A nanobody against a BtpA family membrane complex biogenesis protein

The surface covered by this nanobody lay on a membrane complex biogenesis protein of the BtpA family. It comprised a lysine-bearing helix, the end of a second helix with the loop that follows it, and the charged residues around the amino terminus. All structures here were computed, and every change in binding reflects how a prediction model rated that variant's interface, with nothing measured at the bench.

The target, possibly one domain of the full protein: MELKRIFNKSKNVVIGAIHFPPLFGYKDSPGLKVALKNALADLRAFEKGGVDALIFENNYDLPHKMLVDSPVVASMTYLGQELKKATKLPVGVSVLWNDYKTALSIAKVLGLQFIRIPAFVDTVETSYGIAKANYKEAIAFRKLIGAKDVGIFADIHVKHAKLLSKHTLLQSAKLAIKAGADGLILTGKWTGDVPDLKQLKSLRKGMGSFPILIGSGTNAENIKSLLSLANATIVSTSVKQGSAKVKETNVKPYSRRVSEVKVRTLLRALR

The starting nanobody: DVQLQASGGGSVQAGGSLRLSCVASQNLLTFVFVGWYRQVPGSQRERVALIIDDEAAYAGSVEGRFTISRDNAKNSIYLQMNNLKPEDSAVYYCRANGEKDYWGQGTQVTVSS

The predicted pose of the binder on its target:
Amino acid sequence: MELKRIFNKSKNVVIGAIHFPPLFGYKDSPGLKVALKNALADLRAFEKGGVDALIFENNYDLPHKMLVDSPVVASMTYLGQELKKATKLPVGVSVLWNDYKTALSIAKVLGLQFIRIPAFVDTVETSYGIAKANYKEAIAFRKLIGAKDVGIFADIHVKHAKLLSKHTLLQSAKLAIKAGADGLILTGKWTGDVPDLKQLKSLRKGMGSFPILIGSGTNAENIKSLLSLANATIVSTSVKQGSAKVKETNVKPYSRRVSEVKVRTLLRALR
Amino acid sequence: DVQLQASGGGSVQAGGSLRLSCVASQNLLTFVFVGWYRQVPGSQRERVALIIDDEAAYAGSVEGRFTISRDNAKNSIYLQMNNLKPEDSAVYYCRANGEKDYWGQGTQVTVSS
């Protein structure tokens, strides 16, 4: 699947990430009314700031499960439908941690354009358990439910995880292409960490023009350099209200909303 | 720039065979990968077969029936399609991915029951 088909362009794609609060079944869930109000506010801030697409995620369902419970499936489907209705932008979904069947199912039901899979060709150890490479099962499941129109963006050497498979970054990239990924996501080591530019340059050279997406650490200071090599970036932390600490995790308070001003500043720095 | 010229499509009865050819205007070894994709009207292009590092990879729906190959001396990529099914009916595109992403113009394959 080509990036131009999804995003109407193949370069300088900025994807805004909308994070849901703890959903039903998790401590301190604020309920779907609050979750939706805040998600729509984040959507409006991203749109007015000029992003090219959106992705929504269950970032605050802590601890994450490799297979989410039915209340999470129901909640994300409801919230995702309301987001999809509220925008003309392409919309994708990520179901943490690594629940590719739920992600594909939501995308199929709602007519979403893409999903993110943190462990597609790599086997990794996380604080939530081992995520085994699932590319055969994910491709088979996409076919089974008739979701071939849903793009798969796969992380390689994903953040917050210990690599258990013995792949170099380039080997993981080539395996993901052979497996049928539509784009590759490169992250830094931790949330908020930018990928090493030498590593990104080497990957760009080794993969020709195959789509590369930046999955962490993009801010107004580095976006131009990153997107001179990558095709797209997913942004969240650097465009949220308030001060950002040097090393923040996904467990920071949910109360921070997306800032339209910071989104606009980020897009202007890309120019 | 790089041109890819696809040929070899046509009409065939189910169970039949076709061989697709794609000639590139430059050396195939300059690309990261080469392959064949197909598209039915109203759908996305889907991967059929590709070659990376001299290894072939196939979509599950064609594995065992289709064979991708290349002739570097002729700058040519081939797709041998055996035991064709009506579901294989599509426009077939060759692809070469390097510094840029290059596509052939397409060749129609029609398989009647």

Residues are numbered sequentially along each chain, without an antibody numbering scheme. In the starting model, the binder's CDR1 laid Val32 against the target's Met207, and Phe33 against Ile177 and Phe210. CDR2 faced the target's Lys174 and Lys178, while CDR3 ran alongside its Ser209. The framework also took part, with Gln44, Arg45 and Trp103 reaching the target's amino-terminal region and Arg47 bonding to the backbone of its Lys178. Each step below altered the binder and was compared with the best design so far.

Step 1. Replacing asparagine 97 with arginine, in CDR3, was strongly disfavored by the calculation. Asn97 had hydrogen-bonded to both the side chain and the backbone of the target's Ser209. The arginine variant could not be placed reliably on the target, so there were no new contacts to inspect. A long, positively charged side chain may have been hard to accommodate beside this partly hydrophobic loop.

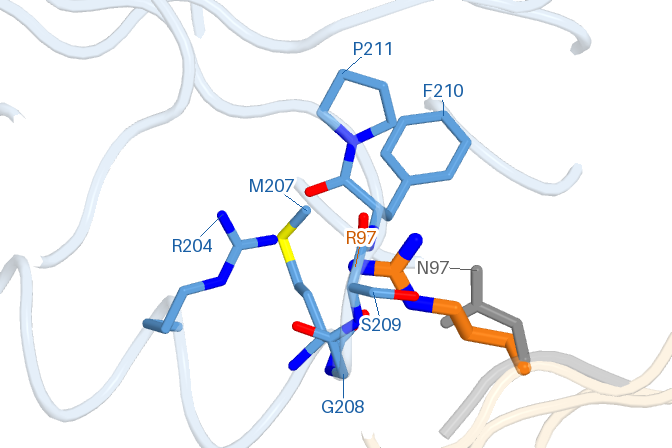
Asparagine 97 to arginine, laid onto the earlier pose near Met207, Ser209 and Phe210, with the old side chain in gray, the new one in orange and target residues in blue. The close-ups each come from a single predicted structure, whose polar contacts are dashed; a bond that most other predictions lack is treated as absent in the text.

Step 2. The next position in CDR3 went from glycine 98 to threonine, and the calculation disfavored this heavily. The backbone of Gly98 had hydrogen-bonded to the target's Ser209, including a direct pairing of main chains. With threonine, no dependable complex emerged. Glycine allows close approach and unusual backbone angles, and a branched side chain could have interfered with either.

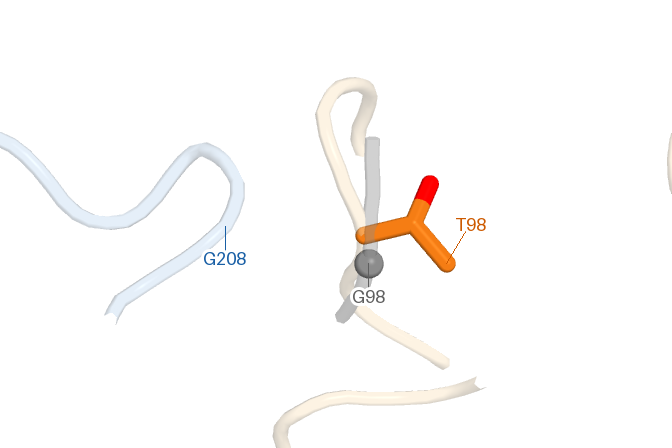
Glycine 98 to threonine, shown with the target's Gly208.

Step 3. Aspartate 101 to glutamate, also in CDR3, left the calculation essentially indifferent. Both acids sat near the like charge of the target's Glu2, and both made a backbone hydrogen bond to its Ser209. The extra methylene apparently changed little, and the starting design remained the best so far.

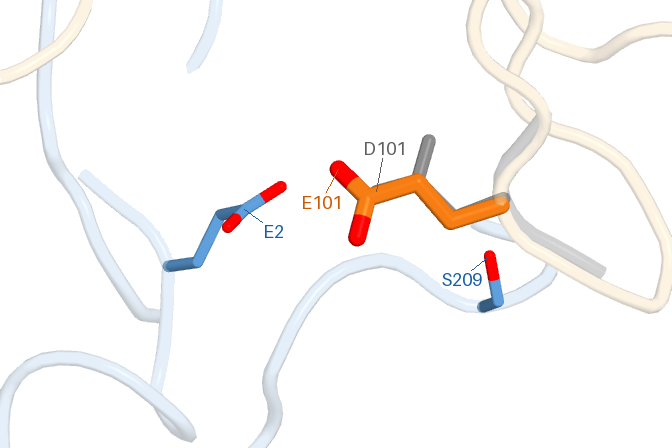
Aspartate 101 to glutamate, with the target's Glu2 and Ser209.

Step 4. In CDR2, alanine 57 to serine was disfavored by the calculation. Serine rested against the target's Lys178 as alanine had, and the binder's Val32 even gained contact with the target's Gly206. These contacts did not account for the decline. Possibly a hydroxyl with no bonding partner suited the lysine's hydrocarbon stem less well than a methyl group did.

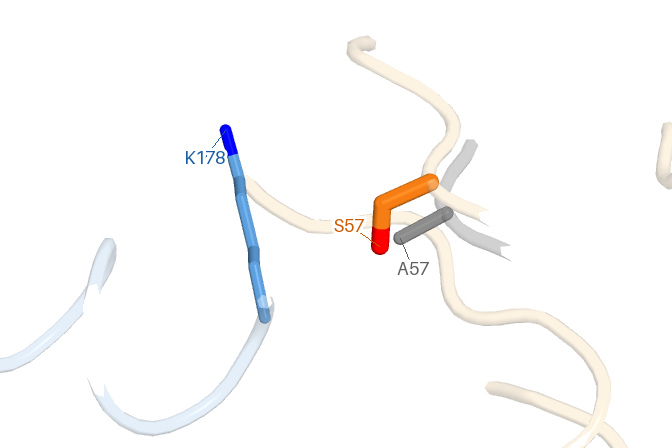
Alanine 57 to serine, beside the target's Lys178.

Step 5. When CDR1 was changed from phenylalanine 33 to tryptophan, the calculation disfavored the result by a wide margin. Phe33 had nestled against the target's Ile177 and Phe210, and the tryptophan variant had no trustworthy binding arrangement. Being aromatic was evidently not enough, which suggested that the site depended on the size and shape of the phenyl ring.

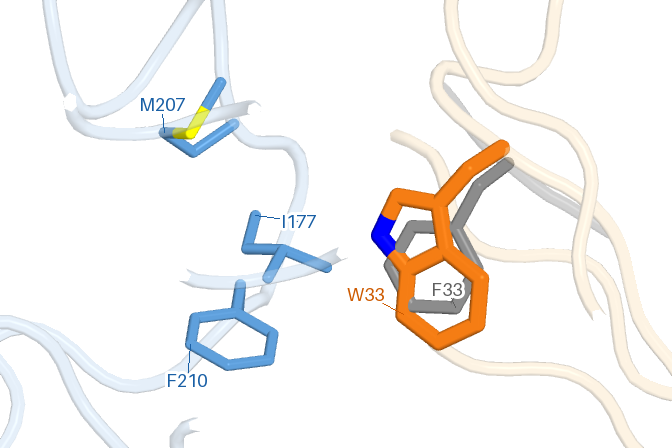
Phenylalanine 33 to tryptophan, among the target's Ile177, Met207 and Phe210.

Step 6. Two replacements came together, phenylalanine 33 to leucine in CDR1 and leucine 50 to isoleucine in CDR2, and the pair was sharply disfavored. Leu50 had only grazed the target's Ile177 and Lys178, whereas Phe33 had been well seated on Ile177 and Phe210. The variant's position on the target was uncertain. Losing the ring was a plausible cause, but neither replacement was tested alone.

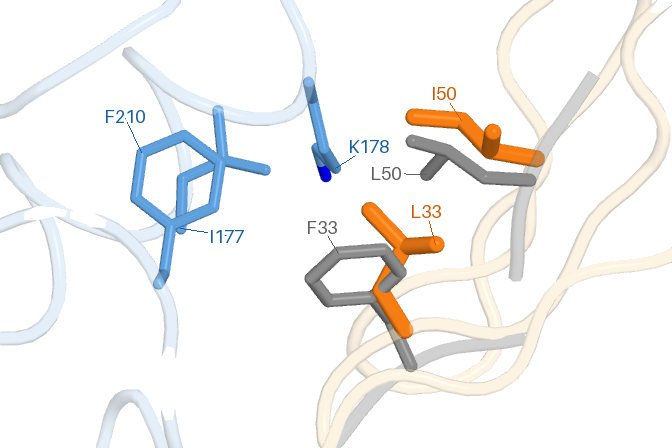
Phenylalanine 33 to leucine and leucine 50 to isoleucine, with the target's Ile177, Lys178 and Phe210.

Step 7. The calculation disfavored aspartate 53 to glutamate in CDR2. Either acid lay against the target's Lys174 and formed a salt bridge with it, so the contacts offered no explanation. The longer, more flexible glutamate may have paid more to hold the same interaction.

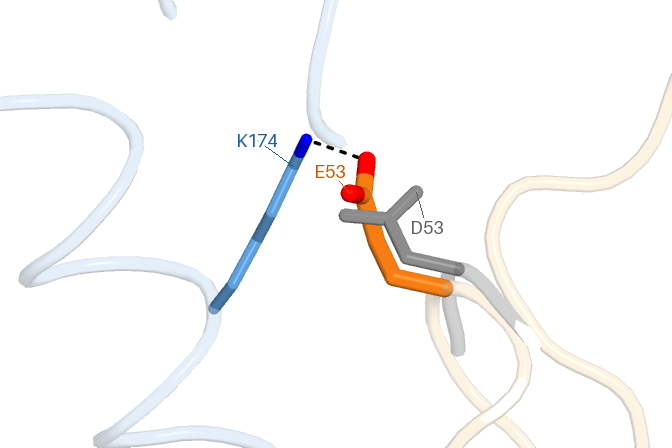
Aspartate 53 to glutamate, next to the target's Lys174.

Step 8. Glycine 98 to valine, back in CDR3, was very much disfavored by the calculation. No convincing complex was modelled to preserve the glycine's backbone bonds to the target's Ser209. Valine resembles threonine in shape but has no hydroxyl, so their shared outcome pointed to bulk or backbone geometry more than to polarity.

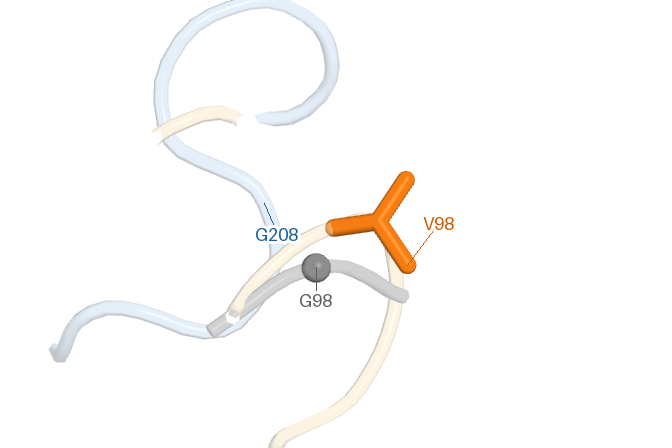
Glycine 98 to valine, shown with the target's Gly208.

Step 9. Glutamate 55 to glycine, in CDR2, was favored by the calculation and became the best design so far. Glu55 had formed a salt bridge with the target's Lys178, which glycine scarcely reached. The bridge from the binder's Arg45 to the target's Glu2 also disappeared, so the contacts alone did not explain the gain. Glycine may have relaxed the turn, or eased repulsion in the binder's acidic run of Asp53, Asp54 and Glu55. Exposed salt bridges often contribute little, because water solvates the separate charges well.

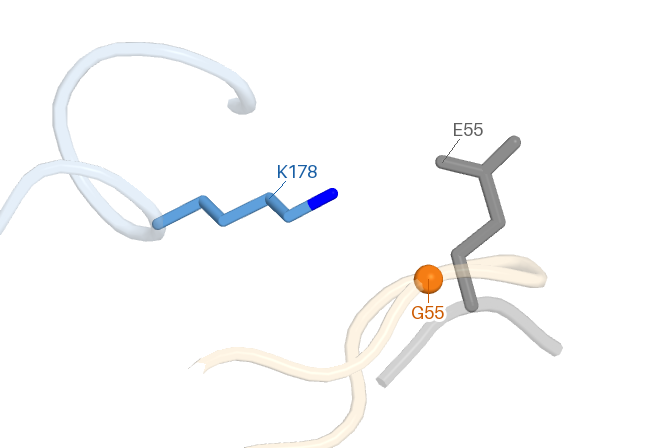
Glutamate 55 to glycine, near the target's Lys178.

Step 10. On the Gly55 design, arginine 95 to leucine was combined with aspartate 101 to glutamate, both in CDR3, and the calculation disfavored the combination. Position 95 made no consistent contact with the target in either form. Glu101 kept the backbone bond to the target's Ser209 and now also touched its Met1, hydrogen-bonding to that residue's backbone. Since glutamate alone had been neutral, suspicion fell on the loss of Arg95, which might have supported the loop from within the binder. That earlier test used a different background, however, so this remained an inference.

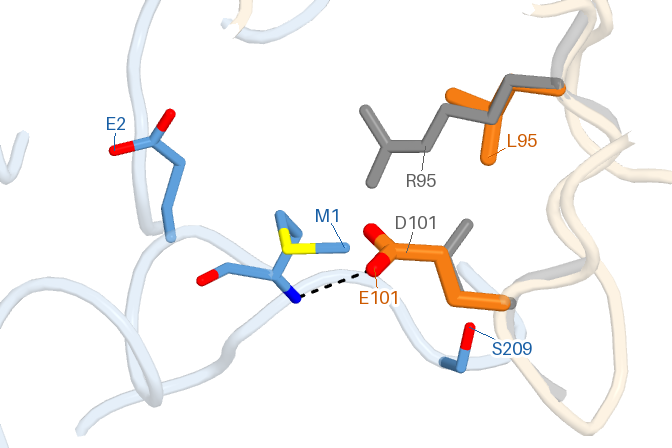
Aspartate 101 to glutamate and arginine 95 to leucine, with the target's Met1, Glu2 and Ser209.

Step 11. Isoleucine 52 to methionine in CDR2, together with asparagine 97 to leucine in CDR3, was favored by the calculation, and both joined Gly55 in the best design so far. Met52 covered the target's Lys174, Ile177 and Lys178, as isoleucine had. Leu97 gave up the asparagine's hydrogen bonds to the target's Ser209 and leaned on its Phe210 instead. Elsewhere, the binder's Asp54 gained a salt bridge to Lys178, Asp53 lost its packing against Lys174, and Asp101 lost its backbone bond to Ser209. Added hydrophobic contact was a reasonable explanation, although neither replacement could be credited separately. Asparagine's bonds were clearly dispensable here, so arginine's earlier trouble probably lay in its own charge or length.

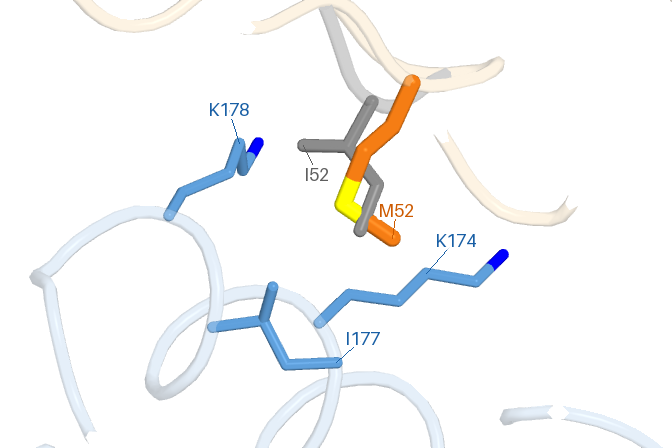
Isoleucine 52 to methionine, against the target's Lys174, Ile177 and Lys178.

Step 12. Lysine 100 to glycine, in CDR3, was neither favored nor disfavored to any real extent. Lys100 had only brushed the target's Ser209, while Gly100 made a backbone hydrogen bond to it. The new bond brought no evident advantage, and lysine stayed in the best design so far.

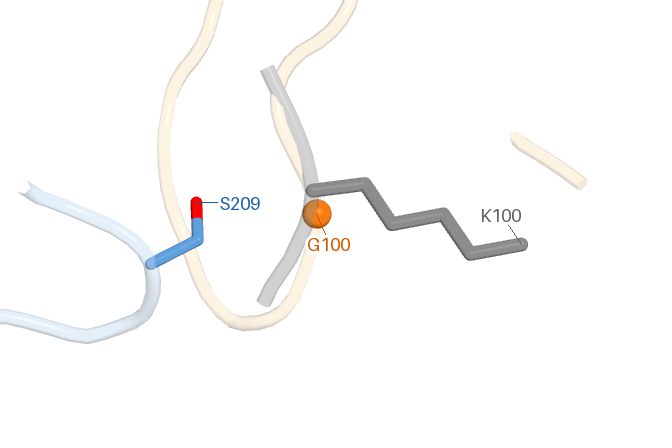
Lysine 100 to glycine, beside the target's Ser209.

Step 13. The calculation favored aspartate 101 to serine in CDR3, and this replacement was carried forward. Asp101 had been close to the negative charge of the target's Glu2, whereas serine made only glancing contact with Glu2 and Ser209. The benefit most likely came from relieving that repulsion. This also fitted the lack of improvement with glutamate, which had kept the charge.

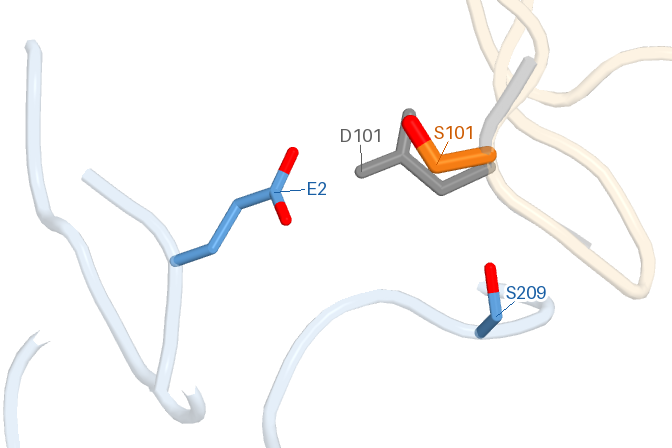
Aspartate 101 to serine, with the target's Glu2 and Ser209.

Step 14. Alanine 57 to leucine, in CDR2, was strongly disfavored by the calculation. Ala57 had sat against the target's Lys178, and the leucine variant could not be positioned with any assurance. Taken with the serine result, this suggested a tight spot at the end of the helix, suited to a side chain both small and nonpolar.

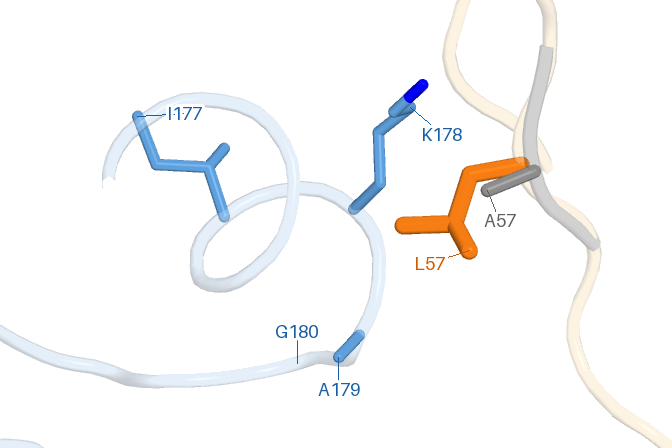
Alanine 57 to leucine, laid onto the earlier pose near the target's Ile177, Lys178, Ala179 and Gly180.

The best design overall was the one from step 13, carrying Met52, Gly55, Leu97 and Ser101. Its interface was confidently modelled, and the calculation favored it greatly over the start.

The final nanobody: DVQLQASGGGSVQAGGSLRLSCVASQNLLTFVFVGWYRQVPGSQRERVALIMDDGAAYAGSVEGRFTISRDNAKNSIYLQMNNLKPEDSAVYYCRALGEKSYWGQGTQVTVSS

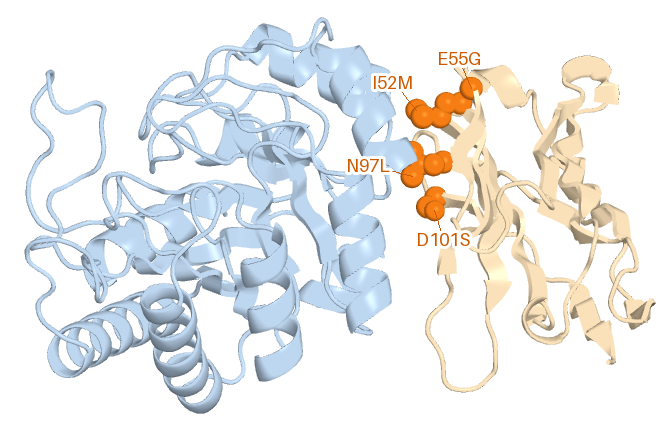
The whole final complex, with the target in pale blue, the binder in pale orange and the side chains that differ from the start as orange spheres.

Overall, the predictions favored a binder that covered the target's hydrophobic patch with closely fitted side chains: phenylalanine at 33 against Ile177 and Phe210, supported by Val32 on Met207 and by Leu97 and Met52, which were tested only as a pair. They favored glycine at 98 for pairing with the backbone of the target's Ser209, and alanine at 57 against its Lys178. The target's Lys174 and Lys178 were met by short acids at binder positions 53 and 54, with glycine preferred to another acid at 55. The framework's Gln44, Arg47 and Trp103, never varied, bonded to the target's Arg5, the backbone of Ile177 and Lys178, and Glu2, respectively. Near Glu2, a small neutral residue was preferred at binder position 101. For predicted binding, the things to avoid were negative charge at that position, side chains larger than alanine at 57, branched ones at 98, tryptophan at 33, arginine at 97 and a longer acid at 53.